The target is a DUF3883 domain-containing protein from Proteus mirabilis, possibly a single domain of it: MDTSSNSPYDLECHKNNTFRRVEVKGTTTEGDAVYVTRNEVLSAHSAECETDLYIVNNIDIFLQKDGNYYANGGLVNIIKNWKPEEKCLEATVYRYHLSKR

The starting design is an 86-residue minibinder: MKTLTFRGFTLTLDRNDDGSYDVDIKDKDGEVVARLKLTPFGDEDDYEDDDVFGYYVSSASLFFSNNERAIFASIIASAVVLIEFR

Predicted structure:
Amino acid sequence: MDTSSNSPYDLECHKNNTFRRVEVKGTTTEGDAVYVTRNEVLSAHSAECETDLYIVNNIDIFLQKDGNYYANGGLVNIIKNWKPEEKCLEATVYRYHLSKR
Amino acid sequence: MKTLTFRGFTLTLDRNDDGSYDVDIKDKDGEVVARLKLTPFGDEDDYEDDDVFGYYVSSASLFFSNNERAIFASIIASAVVLIEFR
Repeated sequence: MDTSSNSPYDLECHKNNTFRRVEVKGTTTEGDAVYVTRNEVLSAHSAECETDLYIVNNIDIFLQKDGNYYANGGLVNIIKNWKPEEKCLEATVYRYHLSKR
Repeated sequence: MKTLTFRGFTLTLDRNDDGSYDVDIKDKDGEVVARLKLTPFGDEDDYEDDDVFGYYVSSASLFFSNNERAIFASIIASAVVLIEFR
């Protein structure tokens, strides 16, 4: 059922001989955007496997007197068969290869 | 009853009569570290695609020692996967 990958948030799920990938993203309370990598966008467009996007927000985290952090609440919105549109994407991070100068 | 293992946690799903789900989360030693109640919203079964659906969550966690928001989000998402792929 669950096949872990290098990403802690990527899941491959099997049901009725159908493979689906689940991509998980958290948001902050200040934004309506999630951060995705170029590889995640390419994977979501793959014809081999449909990707669902799970957006998790509204988790309240507080410090208890016992020194542990406790989490409460949460909201999960699901975008099935997520195909990220170019108009909704904006590049934010580049890798600069020093050895290719 | 369905189970899922994620990062050493074991998640166990039970469905309630009101359509909500209870998920117990155990660590690798078998200790319950959280219990989630997930309540679906939106209508996937409106015989067509549903643009807005998901789950409301209530939870408690006793083992949350540093920057755990991403881990906690992953645990919640895993519980939803357990429900959706049950």

The site consists mostly of target β-strands. Binder residues Phe53, Tyr55 and Val57, in and just before strand 5, form backbone hydrogen bonds with target Ile78, Val76 and Gly74. The binder's helix 1 lies across a largely hydrophobic surface that includes target Val22, Val24, Tyr54, Val56 and Ile59, while binder Glu44 and Glu84 form salt bridges with target Lys80. All structures and outcomes here come from computation, not from experiment. Each mutant is made from the best design so far, called the parent sequence.

The first mutant combines Val52Arg, in a loop, with Phe72Tyr, in helix 1, and is predicted to perform better against the target than the starting design. Tyr72 keeps the phenylalanine's packing against target Ile59 and Ala71, extends it to Asn72 and Gly73, and hydrogen-bonds to the Gly73 backbone. Arg52 only grazes target Asn77, where valine had no steady contact. The new hydroxyl is a plausible source of the gain, but neither edit is tested alone and other contacts shift too. Both are carried forward.

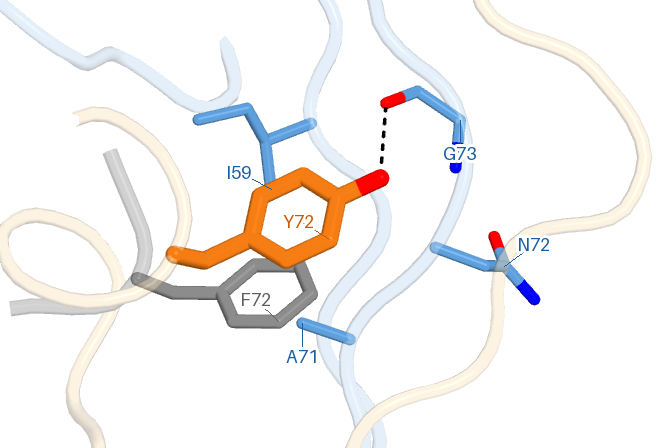
Phe72Tyr beside target Ile59, Ala71, Asn72 and Gly73, with the old side chain gray, the new one orange and target residues blue. Each close-up shows one of several predicted models, with close polar atoms joined by dashes; the discussion ignores those that don't recur across predictions.

One would expect the mutant with Leu62Val and Tyr72Asn to bind far more weakly than the parent sequence. It cannot be placed on the target with confidence. In the parent, loop residue Leu62 makes a backbone hydrogen bond with target Ala71, close to where Tyr72 packs. Asparagine is probably too short and polar to stand in for the ring, though the branched valine may also disturb the loop. Neither edit is kept.

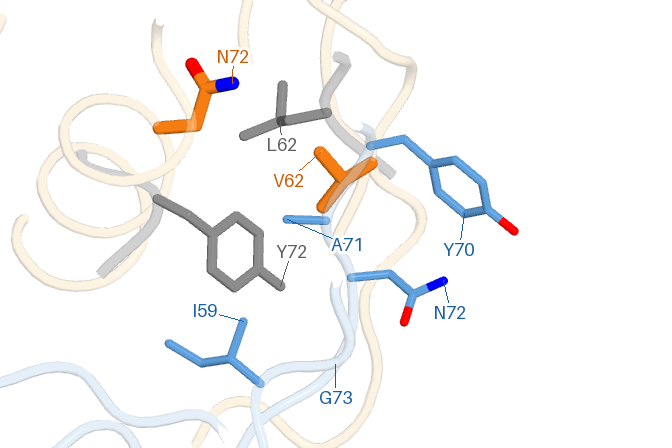
Tyr72Asn and Leu62Val, overlaid on the parent pose, with target Ile59 and Tyr70 through Gly73.

Introducing the loop edits Phe41Ile and Asn66Leu lowers the binder's predicted affinity. Position 41 touches the target only lightly before and after. Leu66 gains packing against target Ala71 and a backbone hydrogen bond with Tyr69, but binder Leu62 and Phe64 lose their backbone bonds to those residues, and binder Phe63 leaves target Tyr70. The loop seems to trade its arrangement for a poorer one, and both edits are dropped.

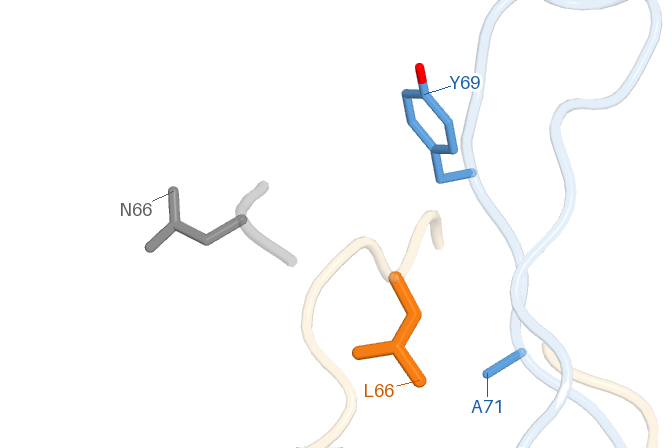
Asn66Leu with target Tyr69 and Ala71, the old binder overlaid on the new pose.

The Phe6Tyr mutant, edited in strand 1, is predicted to perform far worse than the parent sequence. Phe6 rests against target Leu11, whereas the tyrosine version yields no reliable model of the complex. The rigid ring may hold its added hydroxyl somewhere unfavorable, but that one contact does not explain so large a loss. Phe6 stays.

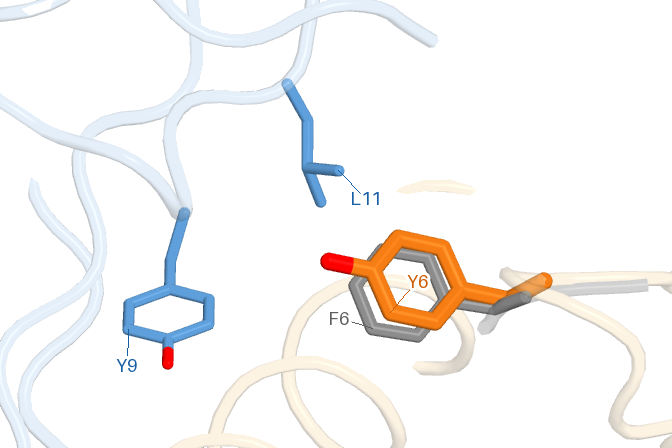
Phe6Tyr, overlaid on the parent pose, with target Tyr9 and Leu11.

With Tyr56Arg in strand 5 and Leu62Gln in the following loop, the binder is expected to bind more tightly. Arg56 lies against target Leu75 as the tyrosine did, presumably using its aliphatic stem. Position 62 gives up its backbone bond to target Ala71, but the glutamine packs against target Phe62, Tyr70 and Asn72 and hydrogen-bonds to Gln64. A long side chain with an amide tip seems suited to this mixed aromatic and polar patch, although the credit cannot be divided. Both edits join the parent sequence.

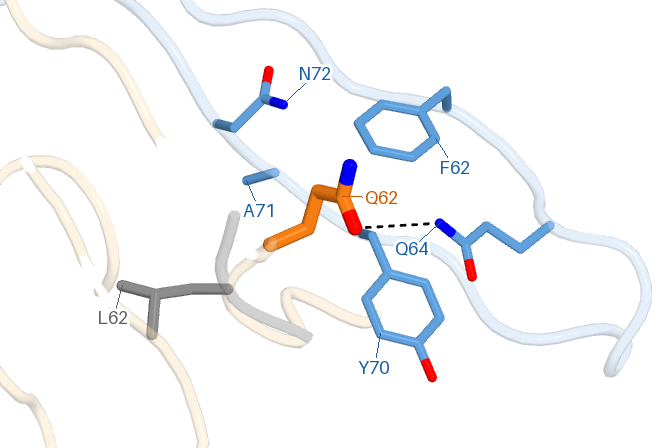
Leu62Gln among target Phe62, Gln64, Tyr70, Ala71 and Asn72.

Introducing Phe6Lys leaves predicted affinity about where it was. The ring's packing against target Leu11 gives way to glancing contacts with Asp10 and Leu11, and no salt bridge appears. This suggests that the packing contributes little, and that a flexible chain can adapt where tyrosine could not. The edit is not adopted.

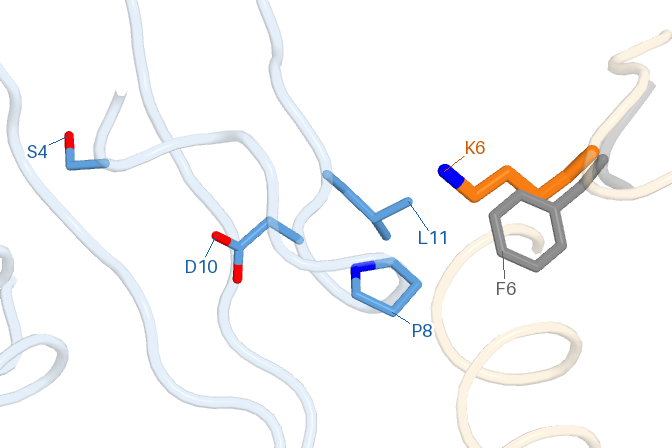
Phe6Lys near target Ser4, Pro8, Asp10 and Leu11.

Against the target, the Tyr72Leu mutant is predicted to perform worse than the parent sequence. Leucine still reaches target Ile59 but loses Ala71, Asn72 and the hydrogen bond to the Gly73 backbone. New packing by binder Phe41 and Ile76 does not make up the difference. This single edit suggests that the position rewards the reach and hydroxyl of tyrosine beyond simple hydrophobicity, and Tyr72 remains.

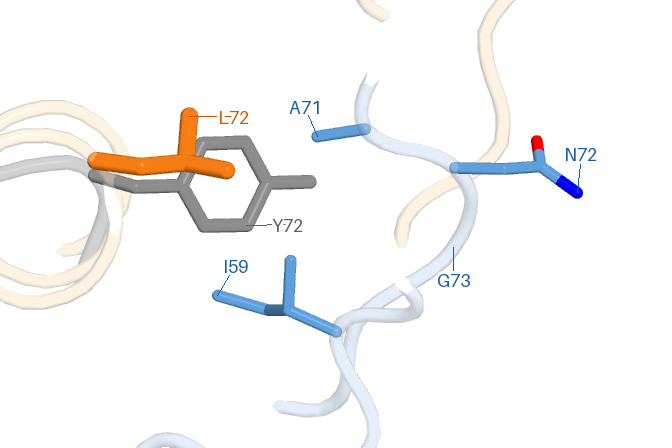
Tyr72Leu beside target Ile59, Ala71, Asn72 and Gly73.

One would expect the Phe6Met mutant to bind about as tightly as the parent sequence. Methionine loses the packing against target Leu11 and merely brushes Tyr9. As with lysine, a flexible side chain seems to give up the ring's contact at little cost. The parent is unchanged.

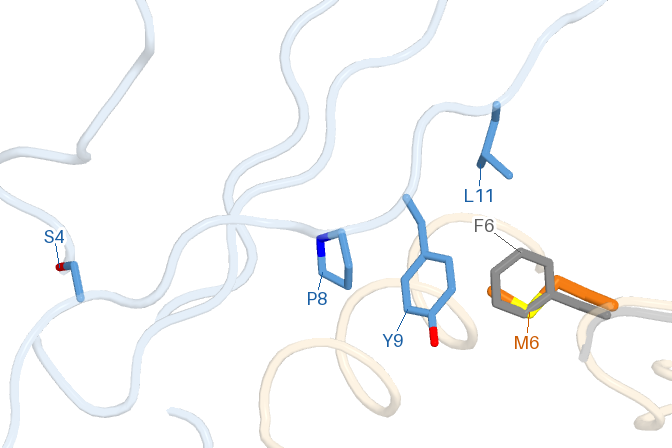
Phe6Met near target Ser4, Pro8, Tyr9 and Leu11.

Introducing Phe53Leu, just before strand 5, and Arg86Tyr, at the C-terminus, keeps the modelled affinity about level. Leu53 no longer packs against target Ile78 but retains the backbone hydrogen bond to it, which needs no ring. Tyr86 hydrogen-bonds to the backbone of target His14, where arginine only skimmed Lys15. The gains and losses may cancel or may all be minor, and neither edit is retained.

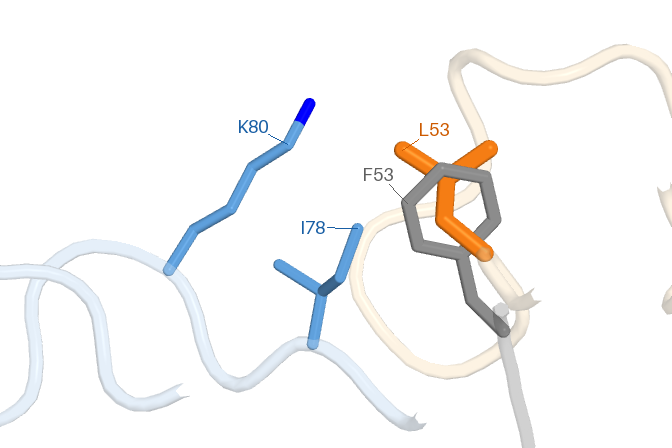
Phe53Leu with target Ile78 and Lys80.

The Val80Arg mutant, edited in helix 1, performs far worse than the parent sequence in the predictions. Val80 sits against target Tyr54 and Val76, and with arginine no dependable binding arrangement emerges. A long, charged side chain probably cannot fit, or stay hydrated, where a compact hydrophobic one meets the target's strands. Valine is kept.

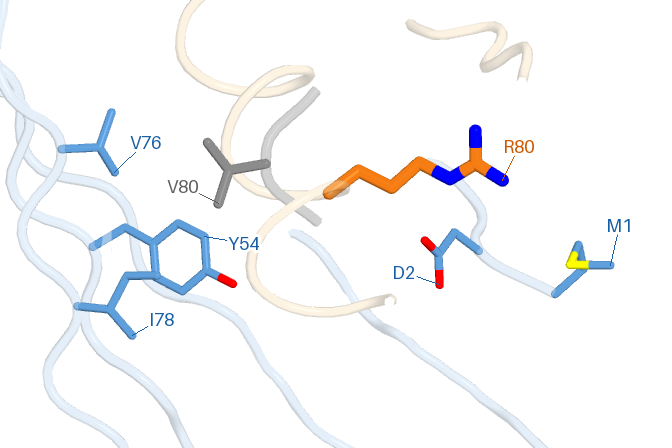
Val80Arg, overlaid on the parent pose, with target residues including Tyr54, Val76 and Ile78.

The loop edit Arg7Met is expected to leave binding about as tight as before. Arginine and methionine alike make only marginal contact with target Pro8, so the positive charge appears to matter little here. Elsewhere, binder Phe85 loses its packing against target Lys15 without evident cost. The edit is not carried forward.

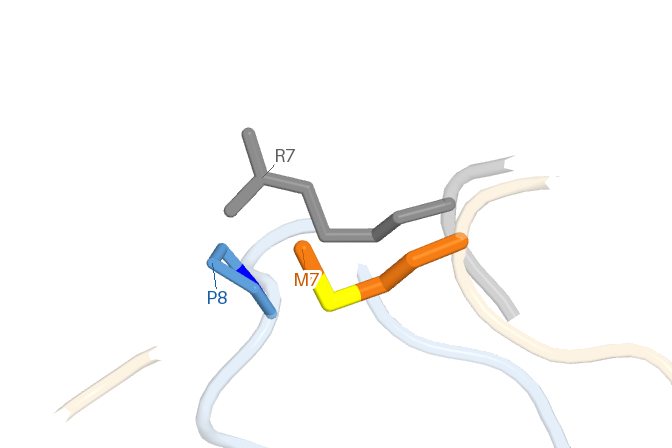
Arg7Met next to target Pro8.

Introducing Tyr72Lys sharply lowers predicted affinity. The tyrosine covers target Ile59, Ala71 and Asn72 and bonds to the Gly73 backbone, while the lysine mutant has no convincing placement on the target. Lysine is long and can donate hydrogen bonds, but it lacks a flat ring and probably brings charge too close to a nonpolar patch. The edit is discarded.

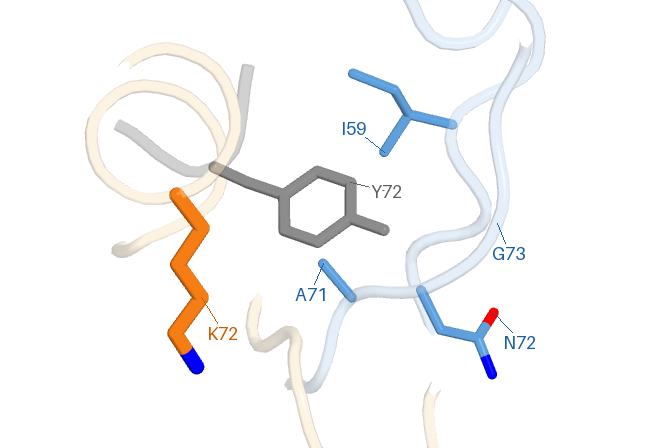
Tyr72Lys, overlaid on the parent pose, with target Ile59, Ala71, Asn72 and Gly73.

A mutant pairing Ala70Ile with Tyr72Lys, both in helix 1, is predicted to perform far worse than the parent sequence. The complex is again too uncertain to interpret. In the parent, Ala70 lies against target Tyr9, and enlarging it does not rescue the lysine. Since Tyr72Lys alone causes a large loss, little can be learned about Ile70, and neither edit is kept.

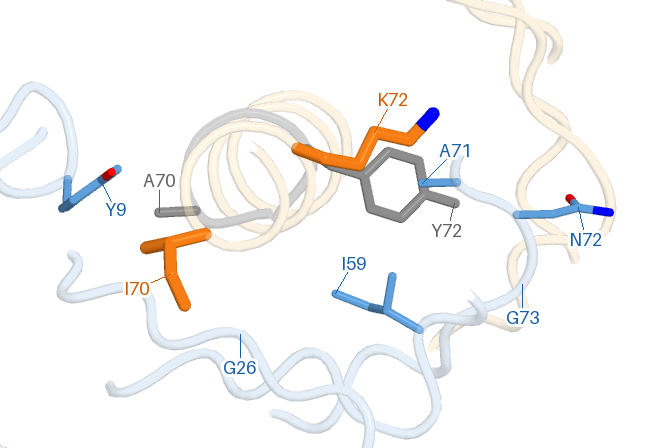
Tyr72Lys and Ala70Ile with target Tyr9, Gly26, Ile59 and Ala71 through Gly73.

One would expect the mutant with Arg52Trp and Tyr55Val to bind much more weakly than the parent sequence. No trustworthy pose is found. In the parent, Arg52 hydrogen-bonds to target Asn77, while Tyr55 pairs its backbone with target Val76 and packs against Ile78. Valine suits a strand but would cover less of Ile78, and tryptophan replaces a flexible, charged group with rigid bulk. Either could unsettle the strand pairing, and both are dropped.

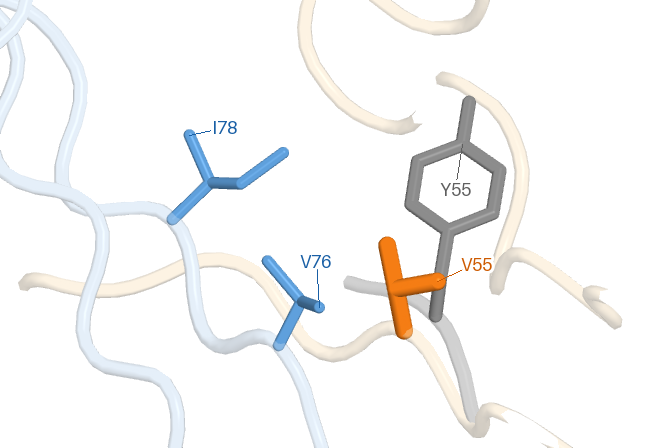
Tyr55Val, overlaid on the parent pose, with target Val76 and Ile78.

Introducing Ala77Gly into helix 1 roughly preserves predicted affinity. Alanine's methyl group packs against target Val24, whereas glycine has only faint contact with Val24 and Tyr54. Neighboring binder Ile76 gains packing against target Val56, which may offset the missing methyl. The parent sequence keeps alanine.

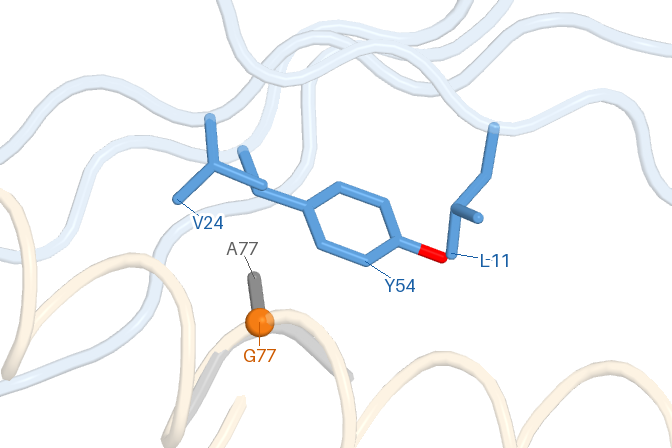
Ala77Gly with target Leu11, Val24 and Tyr54.

Against the target, the helix 1 mutant Ile76Ala is predicted to perform better than the parent sequence. The local contacts do not explain why: isoleucine only grazes target Val76, and alanine grazes Val56 and Val76. Elsewhere, binder Phe6 gains packing against target Tyr9 and binder Phe41 against target Leu75 and Asn77, while binder Phe64 loses target Tyr70. Removing bulk may let the whole binder settle more favorably. Ala76 enters the parent sequence.

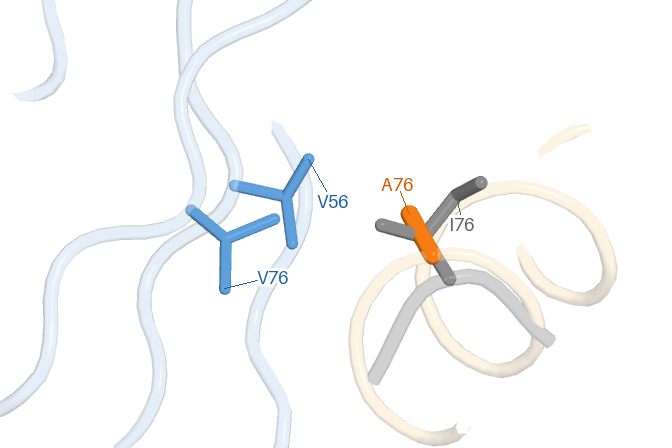
Ile76Ala with target Val56 and Val76.

The mutant carrying Asn67Leu, in the loop before helix 1, and Phe85Gln, at the far end of that helix, is expected to bind far more weakly. It also adopts a different pose. Phe85 packs against target Cys13, Lys15 and Arg20, but Gln85 hardly reaches target Met1, and position 67, previously without a steady partner, now meets target Val76. Losing an aromatic anchor, exposing a new hydrophobic group, or both could drive the move. Neither edit is adopted.

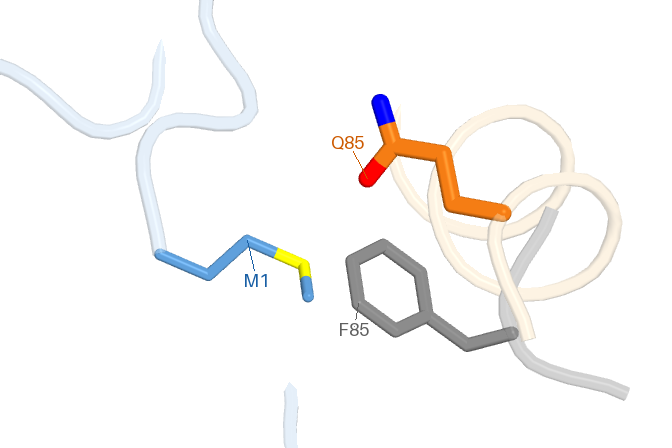
Phe85Gln with target Met1, the old binder overlaid on the new pose.

Introducing Phe6Tyr together with Arg69Leu, in helix 1, lowers predicted affinity. Here too the binder sits differently. Position 6 leaves target Tyr9 and Leu11 for Ala71, Asn72 and the Gly73 backbone, the patch that binder Tyr72 occupies in the parent. Leu69 has no steady contact, whereas arginine lay against target Met1 and Ile61. That another tyrosine finds the Gly73 patch suggests that it suits this side chain, but neither edit can be singled out for the loss. Both are discarded.

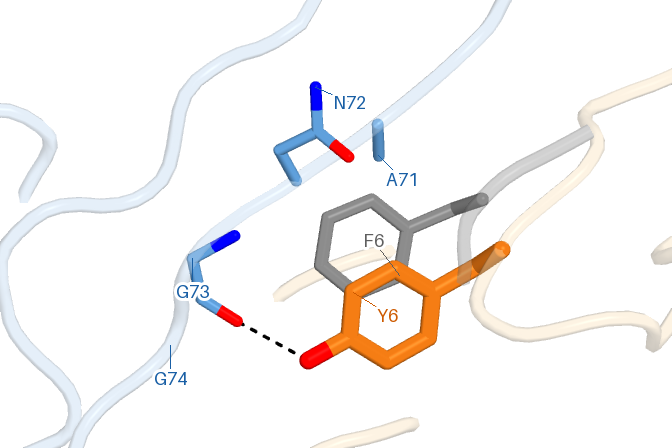
Phe6Tyr with target Ala71 through Gly74, the old binder overlaid on the new pose.

The Arg86Gln mutant is predicted to perform on par with the parent sequence. The terminal arginine has no steady contact, and glutamine only brushes target Lys15, so the position appears peripheral. Binder loop residues 63 to 65 rearrange their contacts along target Tyr69 to Ala71 with no clear net effect. The edit is not kept.

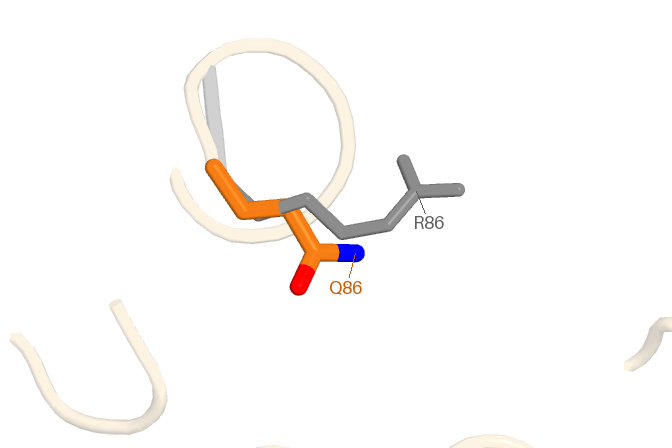
Arg86Gln, with no target residue close enough to be drawn.

The best design is the one produced by Ile76Ala, which also carries Val52Arg, Tyr56Arg, Leu62Gln and Phe72Tyr. It is predicted to perform far better than the starting design, and its interface is modelled with confidence. Its sequence is: MKTLTFRGFTLTLDRNDDGSYDVDIKDKDGEVVARLKLTPFGDEDDYEDDDRFGYRVSSASQFFSNNERAIYASIAASAVVLIEFR

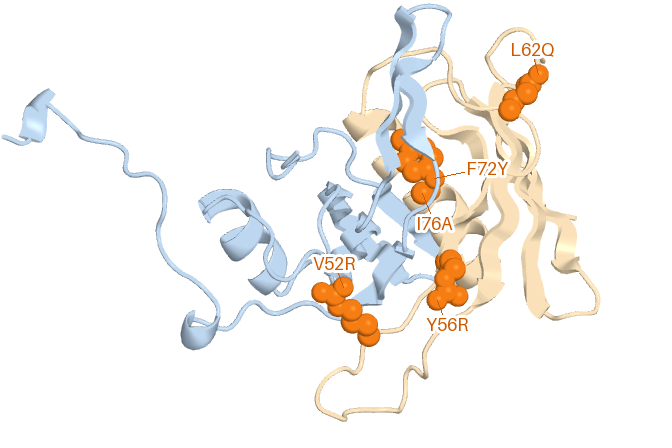
The whole final complex, with the target pale blue, the binder pale orange and side chains that differ from the start as orange spheres.

The predictions favor a binder that pairs the backbone of positions 53, 55 and 57 with target residues 74 to 78 and lays a hydrophobic helix face across the adjoining strands. The clearest side-chain preference is tyrosine at binder position 72, with its ring against target Ile59 and Ala71 and a hydrogen bond to the Gly73 backbone. Leucine does worse there, and lysine far worse. On the same helix, the predictions favor compact, hydrophobic valine over arginine at 80, and alanine over isoleucine at 76.

The evidence for binder Tyr55, Phe85, Arg52, Arg56 and Gln62 comes from paired edits and is less certain. In the final model, Arg52 forms a salt bridge with target Asp32 and bonds to the backbone of Glu30 and Gly31, while the earlier contacts of binder Gln62 no longer appear. Binder Glu44 and Glu84 still pair with target Lys80, though neither is tested by an edit.

The predictions are more tolerant at binder positions 7 and 86, and they accept glycine at 77, leucine at 53 alongside Arg86Tyr, and flexible lysine or methionine at 6. They argue against tyrosine at 6, against giving up the ring at 72, and against long, positively charged side chains at 72 or 80.